The target is a helix-turn-helix DNA binding domain protein from Sukkupivirus, possibly just one domain of it. The site spans helical surfaces and adjoining loops, and the binder is an antibody Fv.

Target sequence: MSERAEEVRVSDAKILASVGMARVVLSVEEMWVIHGLLEQFREQRGALGDITDKGVNLAALQGRVYNMIERMEW

Starting design: VH: EVQLLESGGGLVQPGGSLRLSCAASGFNISNFKMSWVRQAPGKGLELVSDIQNEDGGIATYYSDSVKDRFTISRDDSKNTLYLQMNSLRAEDTAVYYCTVDLYGQLEYWGQGTLVTVSS VL: DIQLTQSPSSLSASVGDRVTITCRASQSITRSGVSQLHWYQQKPGKAPKLLIYRVDKLKSGVPSRFSGSGSGTDFTLTISSLQPEDFATYYCQHSRRSITTFGGGTKVEIK

Binder residues are marked heavy or light, and unmarked residues are the target's. Numbering runs sequentially along each chain, without an antibody scheme. All structures and binding effects here are computed estimates that experiments would need to confirm. Each trial edits the incumbent, the best design so far.

## Trial 1

Heavy Gly56 grazes Asn67 and Arg71, heavy Tyr108 packs against Leu48, and light Tyr53 against Glu39. Do heavy Gly56→Val, heavy Tyr108→Glu and light Tyr53→Gly improve predicted binding?

Result: No, predicted binding falls. Heavy Val56 meets Asn67 and heavy Glu108 still reaches Leu48, but light Gly53 loses contact. A charge beside nonpolar Leu48 and the missing ring at Glu39 are both plausible costs.

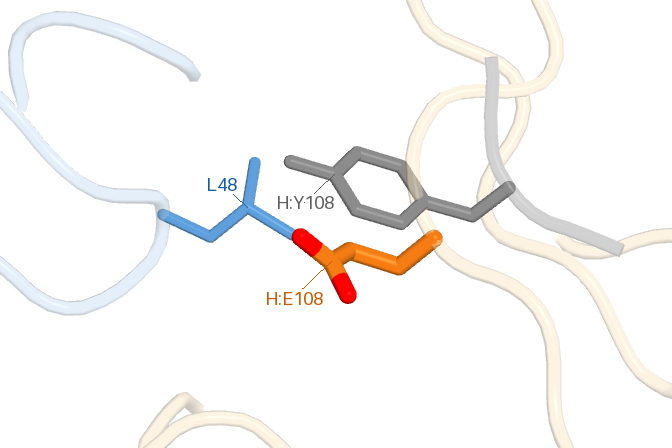
Heavy Tyr108→Glu beside Leu48, with the old side chain gray, the new one orange and the target blue. These views use one predicted model apiece and draw its polar contacts as dashes; some don't hold up in repeat predictions, and the text doesn't count them.

## Trial 2

Heavy Phe32 rests on Leu48 and Ala59, while light Ser32 hydrogen-bonds to Glu29. Do heavy Phe32→Ser and light Ser32→Asn raise computed affinity?

Result: They don't; they lower it sharply. No reliable pose emerges, so contacts cannot explain the drop, though serine is probably too small to replace the ring.

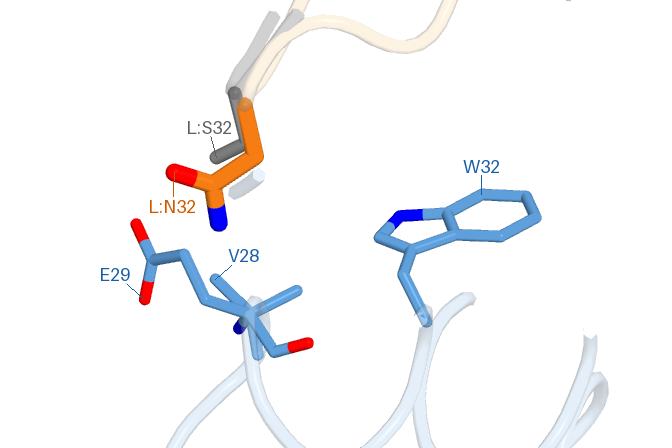
Light Ser32→Asn, laid onto the earlier design's pose, with Val28, Glu29 and Trp32.

## Trial 3

Heavy Gly56 lies near Asn67 and Arg71, and heavy Gly104 brushes Tyr66. Is the variant with heavy Gly56→Asp and heavy Gly104→Arg predicted to bind more tightly than the incumbent?

Result: No, less tightly in the model. Heavy Arg104 lies against Tyr66 and forms a salt bridge with Glu70, while heavy Asp56 makes no lasting contact. Heavy Asp55 loses its hydrogen bond to Asn67, and light Arg97 its bridge to Glu73. Replacing glycines may disturb the loops more than the new bridge repays.

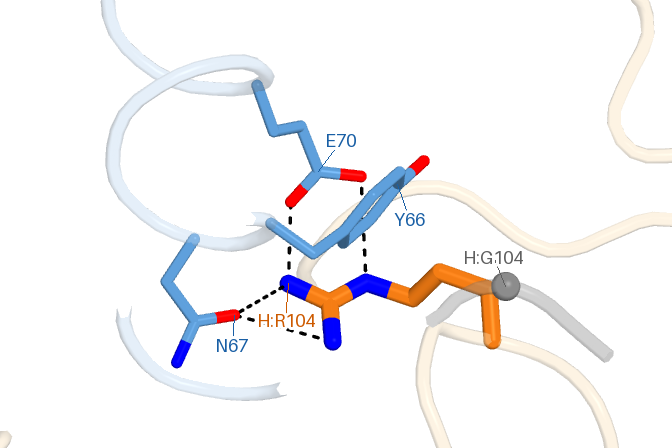
Heavy Gly104→Arg with Tyr66, Asn67 and Glu70.

## Trial 4

Heavy Asn31 touches Ala60, heavy Asp55 pairs with Arg64 and bonds to Asn67 and Arg71, and light Arg31 holds Trp74. Do heavy Asn31→Trp, heavy Asp55→Trp and light Arg31→Phe strengthen modelled binding?

Result: No, modelled binding is far worse, and the binder's placement becomes uncertain. Bulky rings may crowd these polar positions, but no single edit can be blamed.

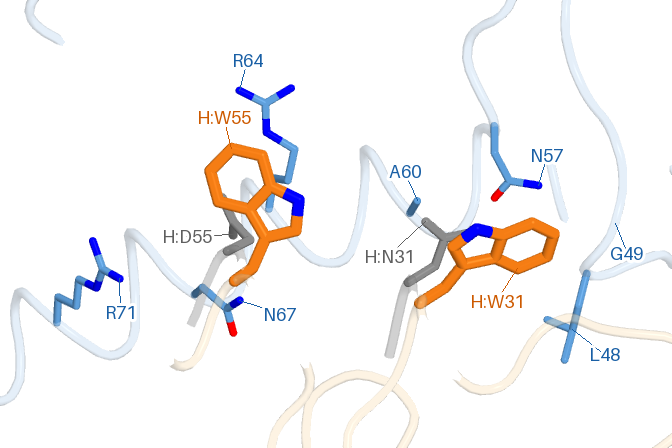
Heavy Asp55→Trp and heavy Asn31→Trp with Ala60, Arg64, Asn67 and Arg71.

## Trial 5

Heavy Gly56 skirts Asn67 and Arg71, and heavy Leu102 sits against Leu48. Do heavy Gly56→Asn and heavy Leu102→Gln raise predicted binding?

Result: They don't; the prediction drops. Heavy Asn56 reaches Arg64 and Asn67, but heavy Asp55 again loses its Asn67 bond. Heavy Gln102 still meets Leu48, although an amide is probably a poorer partner for that hydrocarbon side chain.

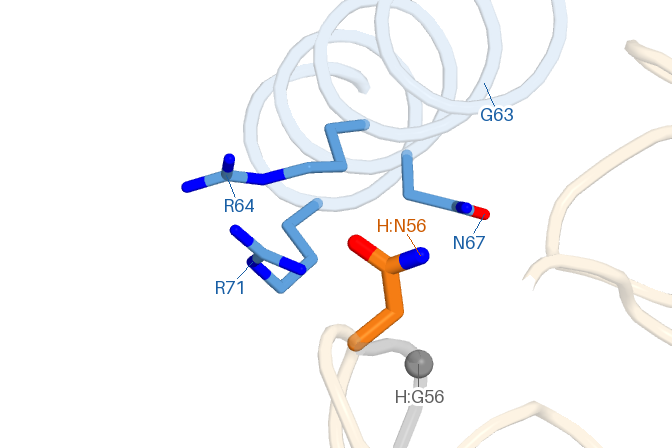
Heavy Gly56→Asn with Arg64, Asn67 and Arg71.

## Trial 6

Heavy Gly56 and heavy Gly104 only skim the target, and light Ser98 makes a backbone hydrogen bond with Glu70. Should heavy Gly56→Asp, heavy Gly104→Ser and light Ser98→Lys give tighter computed binding than the incumbent's?

Result: No, computed binding is looser. Heavy Asp56 now bonds to Asn67 and pairs with Arg71, but light Lys98 loses the Glu70 bond, and heavy Ser104 merely brushes Tyr66. Every replacement of heavy Gly56 has accompanied a decline, hinting that this loop prefers glycine's flexibility, though none is tested alone.

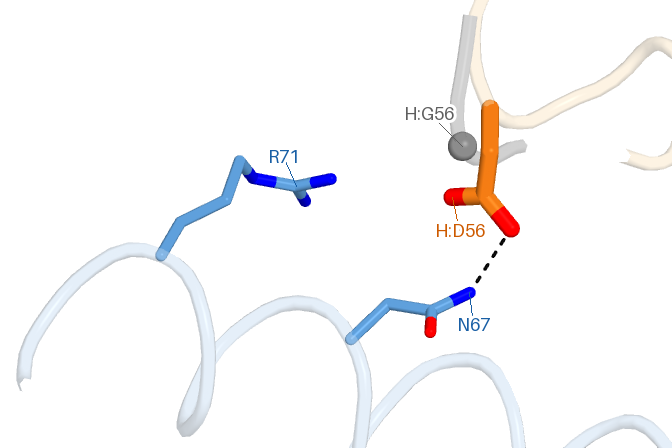
Heavy Gly56→Asp with Asn67 and Arg71.

## Trial 7

Heavy Phe32 covers Leu48 and Ala59, heavy Gln105 has no stable contact, and light Arg96 grazes Glu70 and Trp74. Do heavy Phe32→Tyr, heavy Gln105→Lys and light Arg96→Pro improve predicted binding?

Result: Yes, predicted binding goes up, and all three edits enter the incumbent. Heavy Tyr32 keeps the ring's contacts, heavy Lys105 approaches acidic Glu39, and light Pro96 settles against Trp74. Heavy Asn28 gains a hydrogen bond to Asp50, while heavy Asp55 loses its Asn67 bond, which therefore seems dispensable. Added polar contacts around a preserved ring may explain the gain, but the credit cannot be divided.

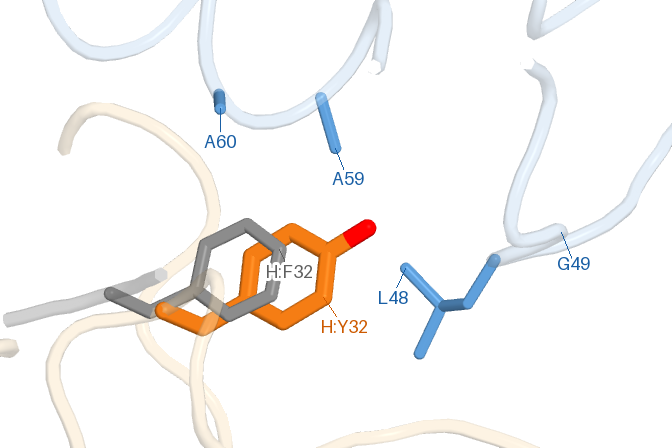
Heavy Phe32→Tyr with Leu48, Gly49, Ala59 and Ala60.

## Trial 8

Heavy Tyr32 rests on Leu48 and Ala59, light Ser95 brushes Tyr66 and Glu70, and light Ser98 now only grazes Glu70. Do heavy Tyr32→Phe, light Ser95→Ile and light Ser98→Pro raise computed affinity?

Result: They don't; they lower it. Heavy Phe32 packs as before, but both new light residues lose touch with the target, and the bond from heavy Asn28 to Asp50 disappears. The missing hydroxyl or a reshaped light CDR3 could be responsible.

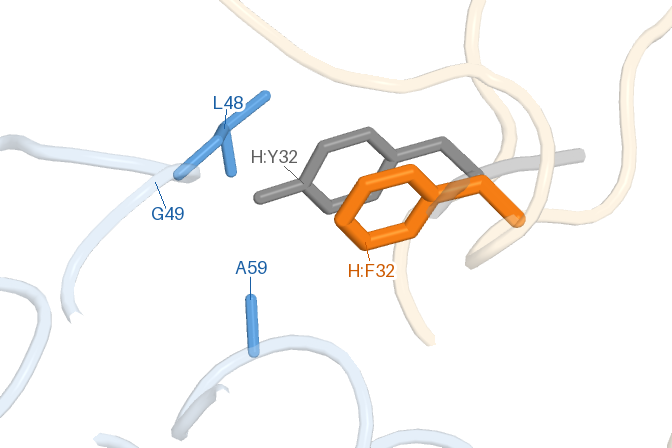
Heavy Tyr32→Phe with Leu48, Gly49 and Ala59.

## Trial 9

Heavy Asp55 now just skims Ala60, Arg64 and Asn67, heavy Leu102 contacts Leu48, and light Tyr53 contacts Glu39. Is the variant with heavy Asp55→Met, heavy Leu102→His and light Tyr53→Phe predicted to bind more tightly than the incumbent?

Result: No, far less tightly in the model. Without a dependable pose the cause stays open, though histidine, like glutamine, may suit Leu48 poorly.

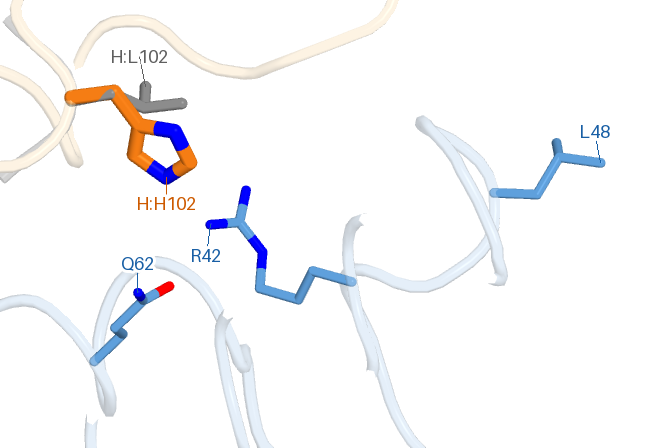
Heavy Leu102→His with Arg42, Leu48 and Gln62.

## Trial 10

Light Ser95 brushes Tyr66 and Glu70, and light Pro96 lies against Trp74. Do light Ser95→Gly and light Pro96→Arg strengthen modelled binding?

Result: No, modelled binding stays about the same, and the incumbent stands. Light Arg96 contacts Trp74 and pairs with Glu73, while light Gly95 grazes Tyr66. Light Gln36 loses packing on Trp32 and Tyr66, perhaps offsetting the bridge. Proline thus seems inessential at light position 96.

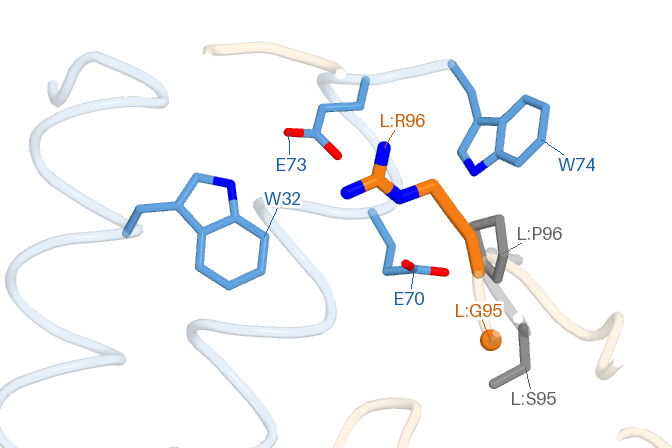
Light Pro96→Arg and light Ser95→Gly with Trp32, Glu70, Glu73 and Trp74.

## Trial 11

Heavy Tyr103 nestles among His35, Gln62, Gly63 and Tyr66 and hydrogen-bonds to the backbone of Ala59, while light Pro96 touches Trp74. Do heavy Tyr103→Phe and light Pro96→Phe raise predicted binding?

Result: They don't; the prediction falls. Heavy Phe103 keeps most of the packing but loses His35 and the Ala59 bond. Light Phe96 still meets Trp74, though light His94 no longer does. The lost hydroxyl is a likely cost, since phenylalanine cannot satisfy a backbone polar group.

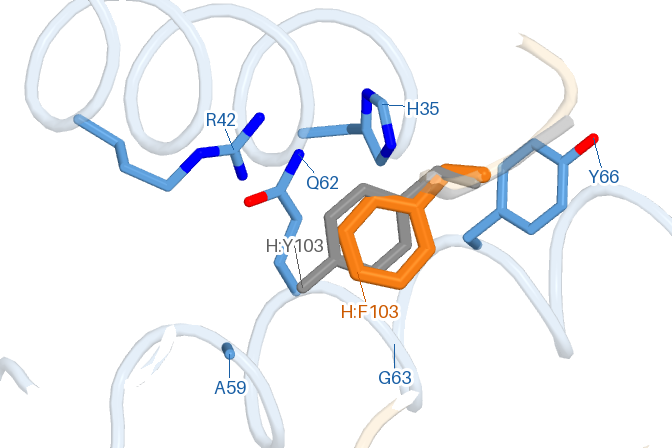
Heavy Tyr103→Phe with His35, Ala59, Gln62, Gly63 and Tyr66.

## Trial 12

Heavy Asn31 now bonds to Asp50 and touches Ala59, and light Ser95 skims Tyr66 and Glu70. Should heavy Asn31→Leu and light Ser95→Pro give tighter computed binding than the incumbent's?

Result: Yes, computed binding is tighter, and both edits are carried forward. Heavy Leu31 gives up the Asp50 bond but stays on Ala59, light Pro95 grazes Tyr66, and heavy Lys105 gains a salt bridge with Glu43. Leucine may suit the nonpolar alanine, and proline may steady its loop, but neither effect is isolated.

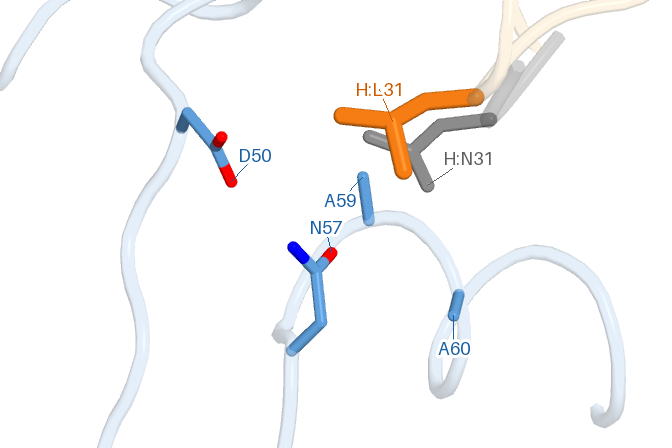
Heavy Asn31→Leu with Asp50, Asn57, Ala59 and Ala60.

## Trial 13

Heavy Tyr32 and heavy Tyr103 now both hydrogen-bond to Arg42 as well as packing, and light Val34 contacts Trp32. Do heavy Tyr32→Ile, heavy Tyr103→Gln and light Val34→Met improve predicted binding?

Result: No, predicted binding is far worse. Heavy Ile32 leaves Leu48 and scarcely reaches Ala59. Heavy Gln103 stays in place and bonds to Gln62, and light Met34 keeps Trp32. Both tyrosine bonds to Arg42 vanish, and heavy Lys105 loses Glu43 and sits near the like-charged Arg42. Removing both rings probably unsettles the central interface.

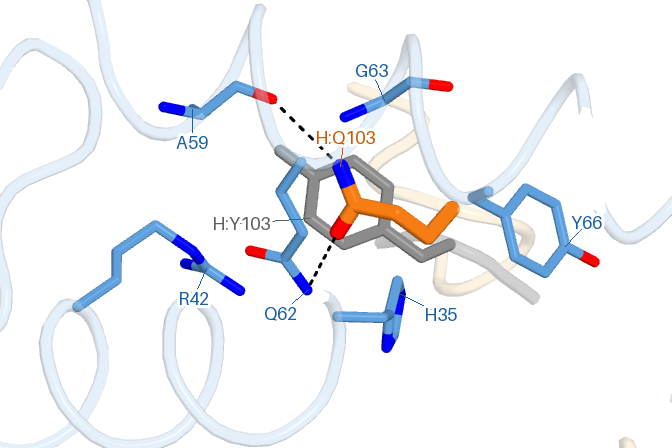
Heavy Tyr103→Gln with His35, Arg42, Ala59, Gln62 and Tyr66.

## Trial 14

Heavy Tyr32 spans Arg42, Leu48 and Ala59, while light Gln36 contacts Trp32 and hydrogen-bonds to Tyr66. Do heavy Tyr32→Leu and light Gln36→Lys raise computed affinity?

Result: They don't; they lower it. Heavy Leu32 retains only Leu48, and light Lys36 trades the Tyr66 bond for a bridge to Glu70. Neighbouring contacts with Arg42, Asp50 and Ala59 also go, suggesting that the ring helps position the surrounding loops.

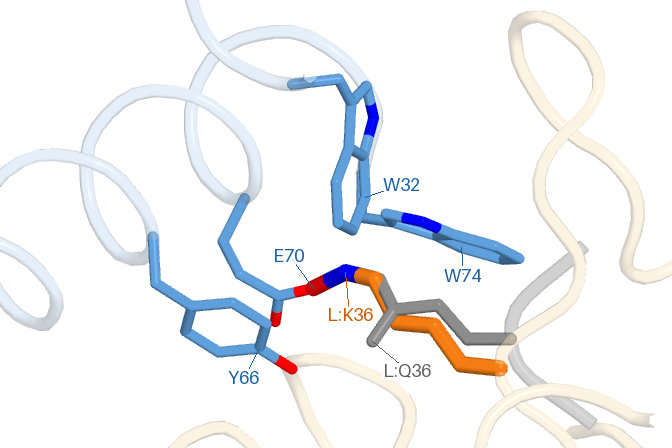
Light Gln36→Lys with Trp32, Tyr66, Glu70 and Trp74.

## Trial 15

Heavy Tyr32 and heavy Tyr108 press on Leu48, and heavy Leu102 now only skims Arg42, Ala47 and Leu48. Is the variant with heavy Tyr32→Ser, heavy Leu102→His and heavy Tyr108→Arg predicted to bind more tightly than the incumbent?

Result: No, less tightly in the model. None of the new residues holds a contact, and heavy Val2 and heavy Phe27 also release Leu48. Polar replacements apparently dismantle its hydrophobic cradle.

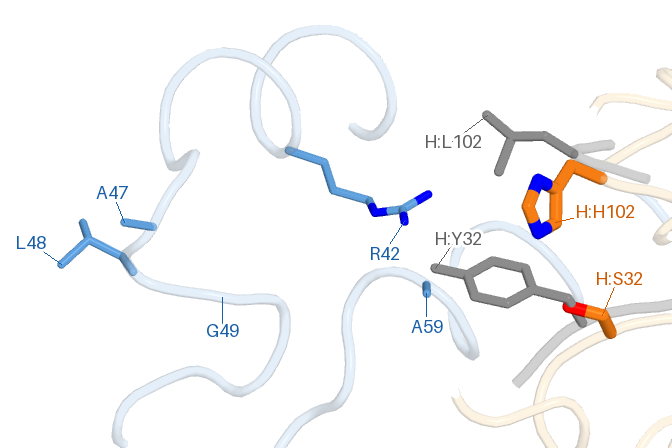
Heavy Tyr32→Ser and heavy Leu102→His with Arg42, Leu48 and Ala59.

## Trial 16

Heavy Tyr108 lies against Leu48, and light Pro96 against Trp74. Do heavy Tyr108→Phe and light Pro96→Ile strengthen modelled binding?

Result: No, modelled binding is about level, and the incumbent stays. Both contacts persist. Leu48 seems to need the ring rather than the hydroxyl here, and Trp74 appears to accept another nonpolar neighbour.

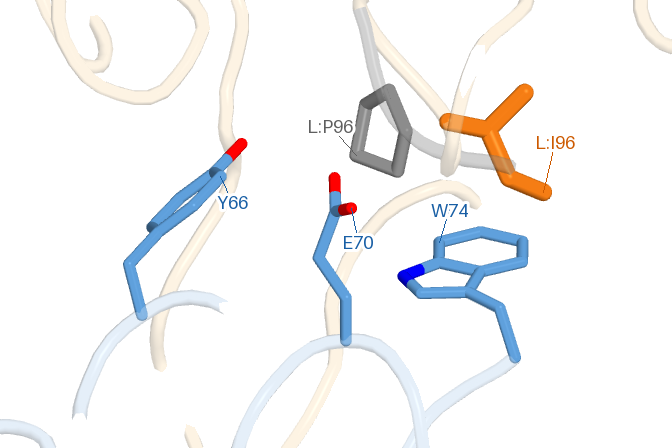
Light Pro96→Ile with Tyr66, Glu70 and Trp74.

## Trial 17

Heavy Phe27 contacts Leu48, and heavy Tyr32 reaches Arg42, Leu48 and Ala59. Do heavy Phe27→Ile and heavy Tyr32→Pro raise predicted binding?

Result: They don't; the prediction drops. Heavy Ile27 keeps Leu48, but heavy Pro32 loses the target, and nearby contacts with Asp50 and Ala59 disappear. Proline probably lacks the ring's reach and may bend heavy CDR1.

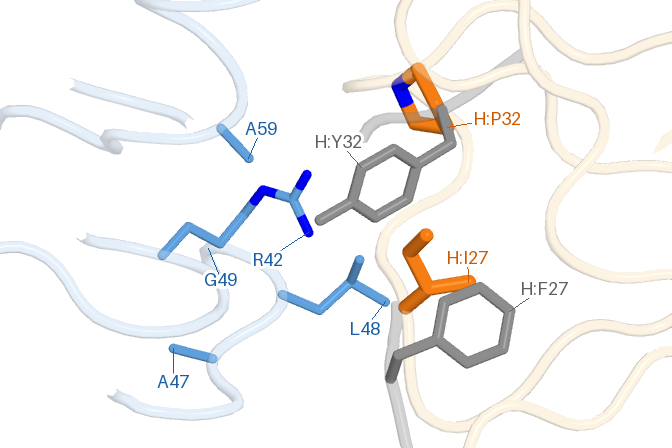
Heavy Tyr32→Pro and heavy Phe27→Ile with Arg42, Leu48 and Ala59.

## Trial 18

Heavy Tyr103 packs between helices and bonds to Arg42 and Ala59, while light Ser32 touches Glu29 and bonds to Glu73. Should heavy Tyr103→Trp and light Ser32→Asp give tighter computed binding than the incumbent's?

Result: No, computed binding is far looser. Heavy Trp103 still packs but loses His35 and both of those hydrogen bonds. Light Asp32 loses Glu73 and puts a negative charge beside Glu29. Repulsion and the missing hydroxyl may both contribute.

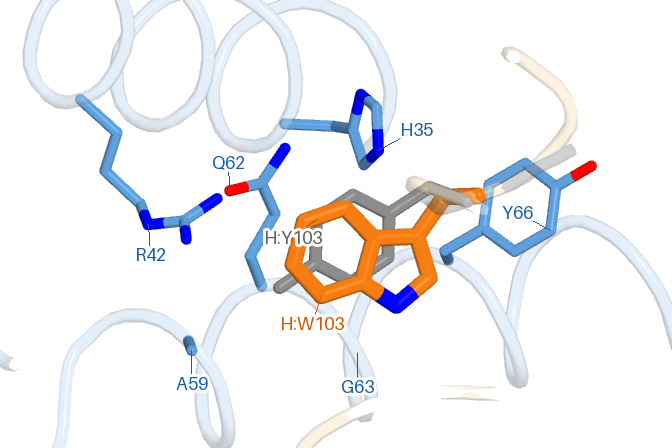
Heavy Tyr103→Trp with His35, Arg42, Ala59, Gln62 and Tyr66.

## The final design

The best design comes from trial 12 and carries heavy Asn31→Leu, heavy Phe32→Tyr, heavy Gln105→Lys, light Ser95→Pro and light Arg96→Pro. It is predicted to bind far better than the start, with moderate confidence in the modelled interface.

Final sequence: VH: EVQLLESGGGLVQPGGSLRLSCAASGFNISLYKMSWVRQAPGKGLELVSDIQNEDGGIATYYSDSVKDRFTISRDDSKNTLYLQMNSLRAEDTAVYYCTVDLYGKLEYWGQGTLVTVSS VL: DIQLTQSPSSLSASVGDRVTITCRASQSITRSGVSQLHWYQQKPGKAPKLLIYRVDKLKSGVPSRFSGSGSGTDFTLTISSLQPEDFATYYCQHPPRSITTFGGGTKVEIK

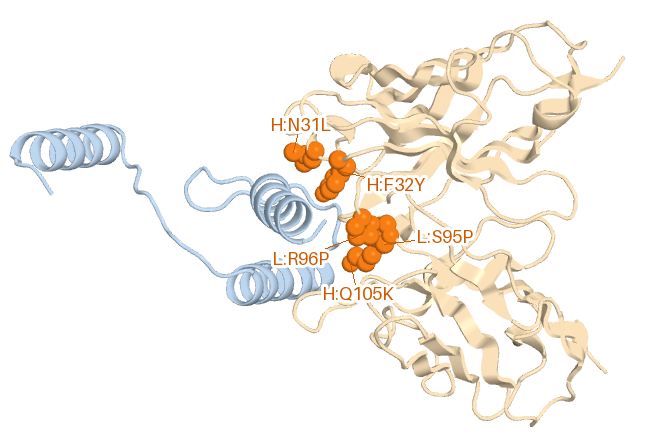
The final complex, with the target pale blue, the binder pale orange and side chains that differ from the start as orange spheres.

## What this target wants

Because edits come in groups, preferences at single positions are inferences. The predictions favor tyrosine at heavy positions 32 and 103, where rings pack against the target and hydroxyls can reach Arg42. Around Leu48 they favor a nonpolar cradle, supplied by heavy Val2, heavy Phe27, heavy Tyr32, heavy Val100 and a ring at heavy position 108. Heavy Leu31 covers neighbouring Ala59.

Acidic Glu39 and Glu43 suit positive partners, here heavy Lys105 and light Arg54. Light Val34 and light Gln36 cover Trp32, the latter also bonding to Tyr66. Light CDR1 and CDR3 surround Trp74, with proline, isoleucine or arginine tolerated at light position 96, and small, neutral light Ser32 fits between Glu29 and Glu73.

The predictions argue against nonaromatic residues at heavy position 32, replacing heavy Tyr103 or heavy Gly56, charges beside Leu48, and an acid near Glu29. They give little reward for a new salt bridge that comes at the expense of existing packing and hydrogen bonds.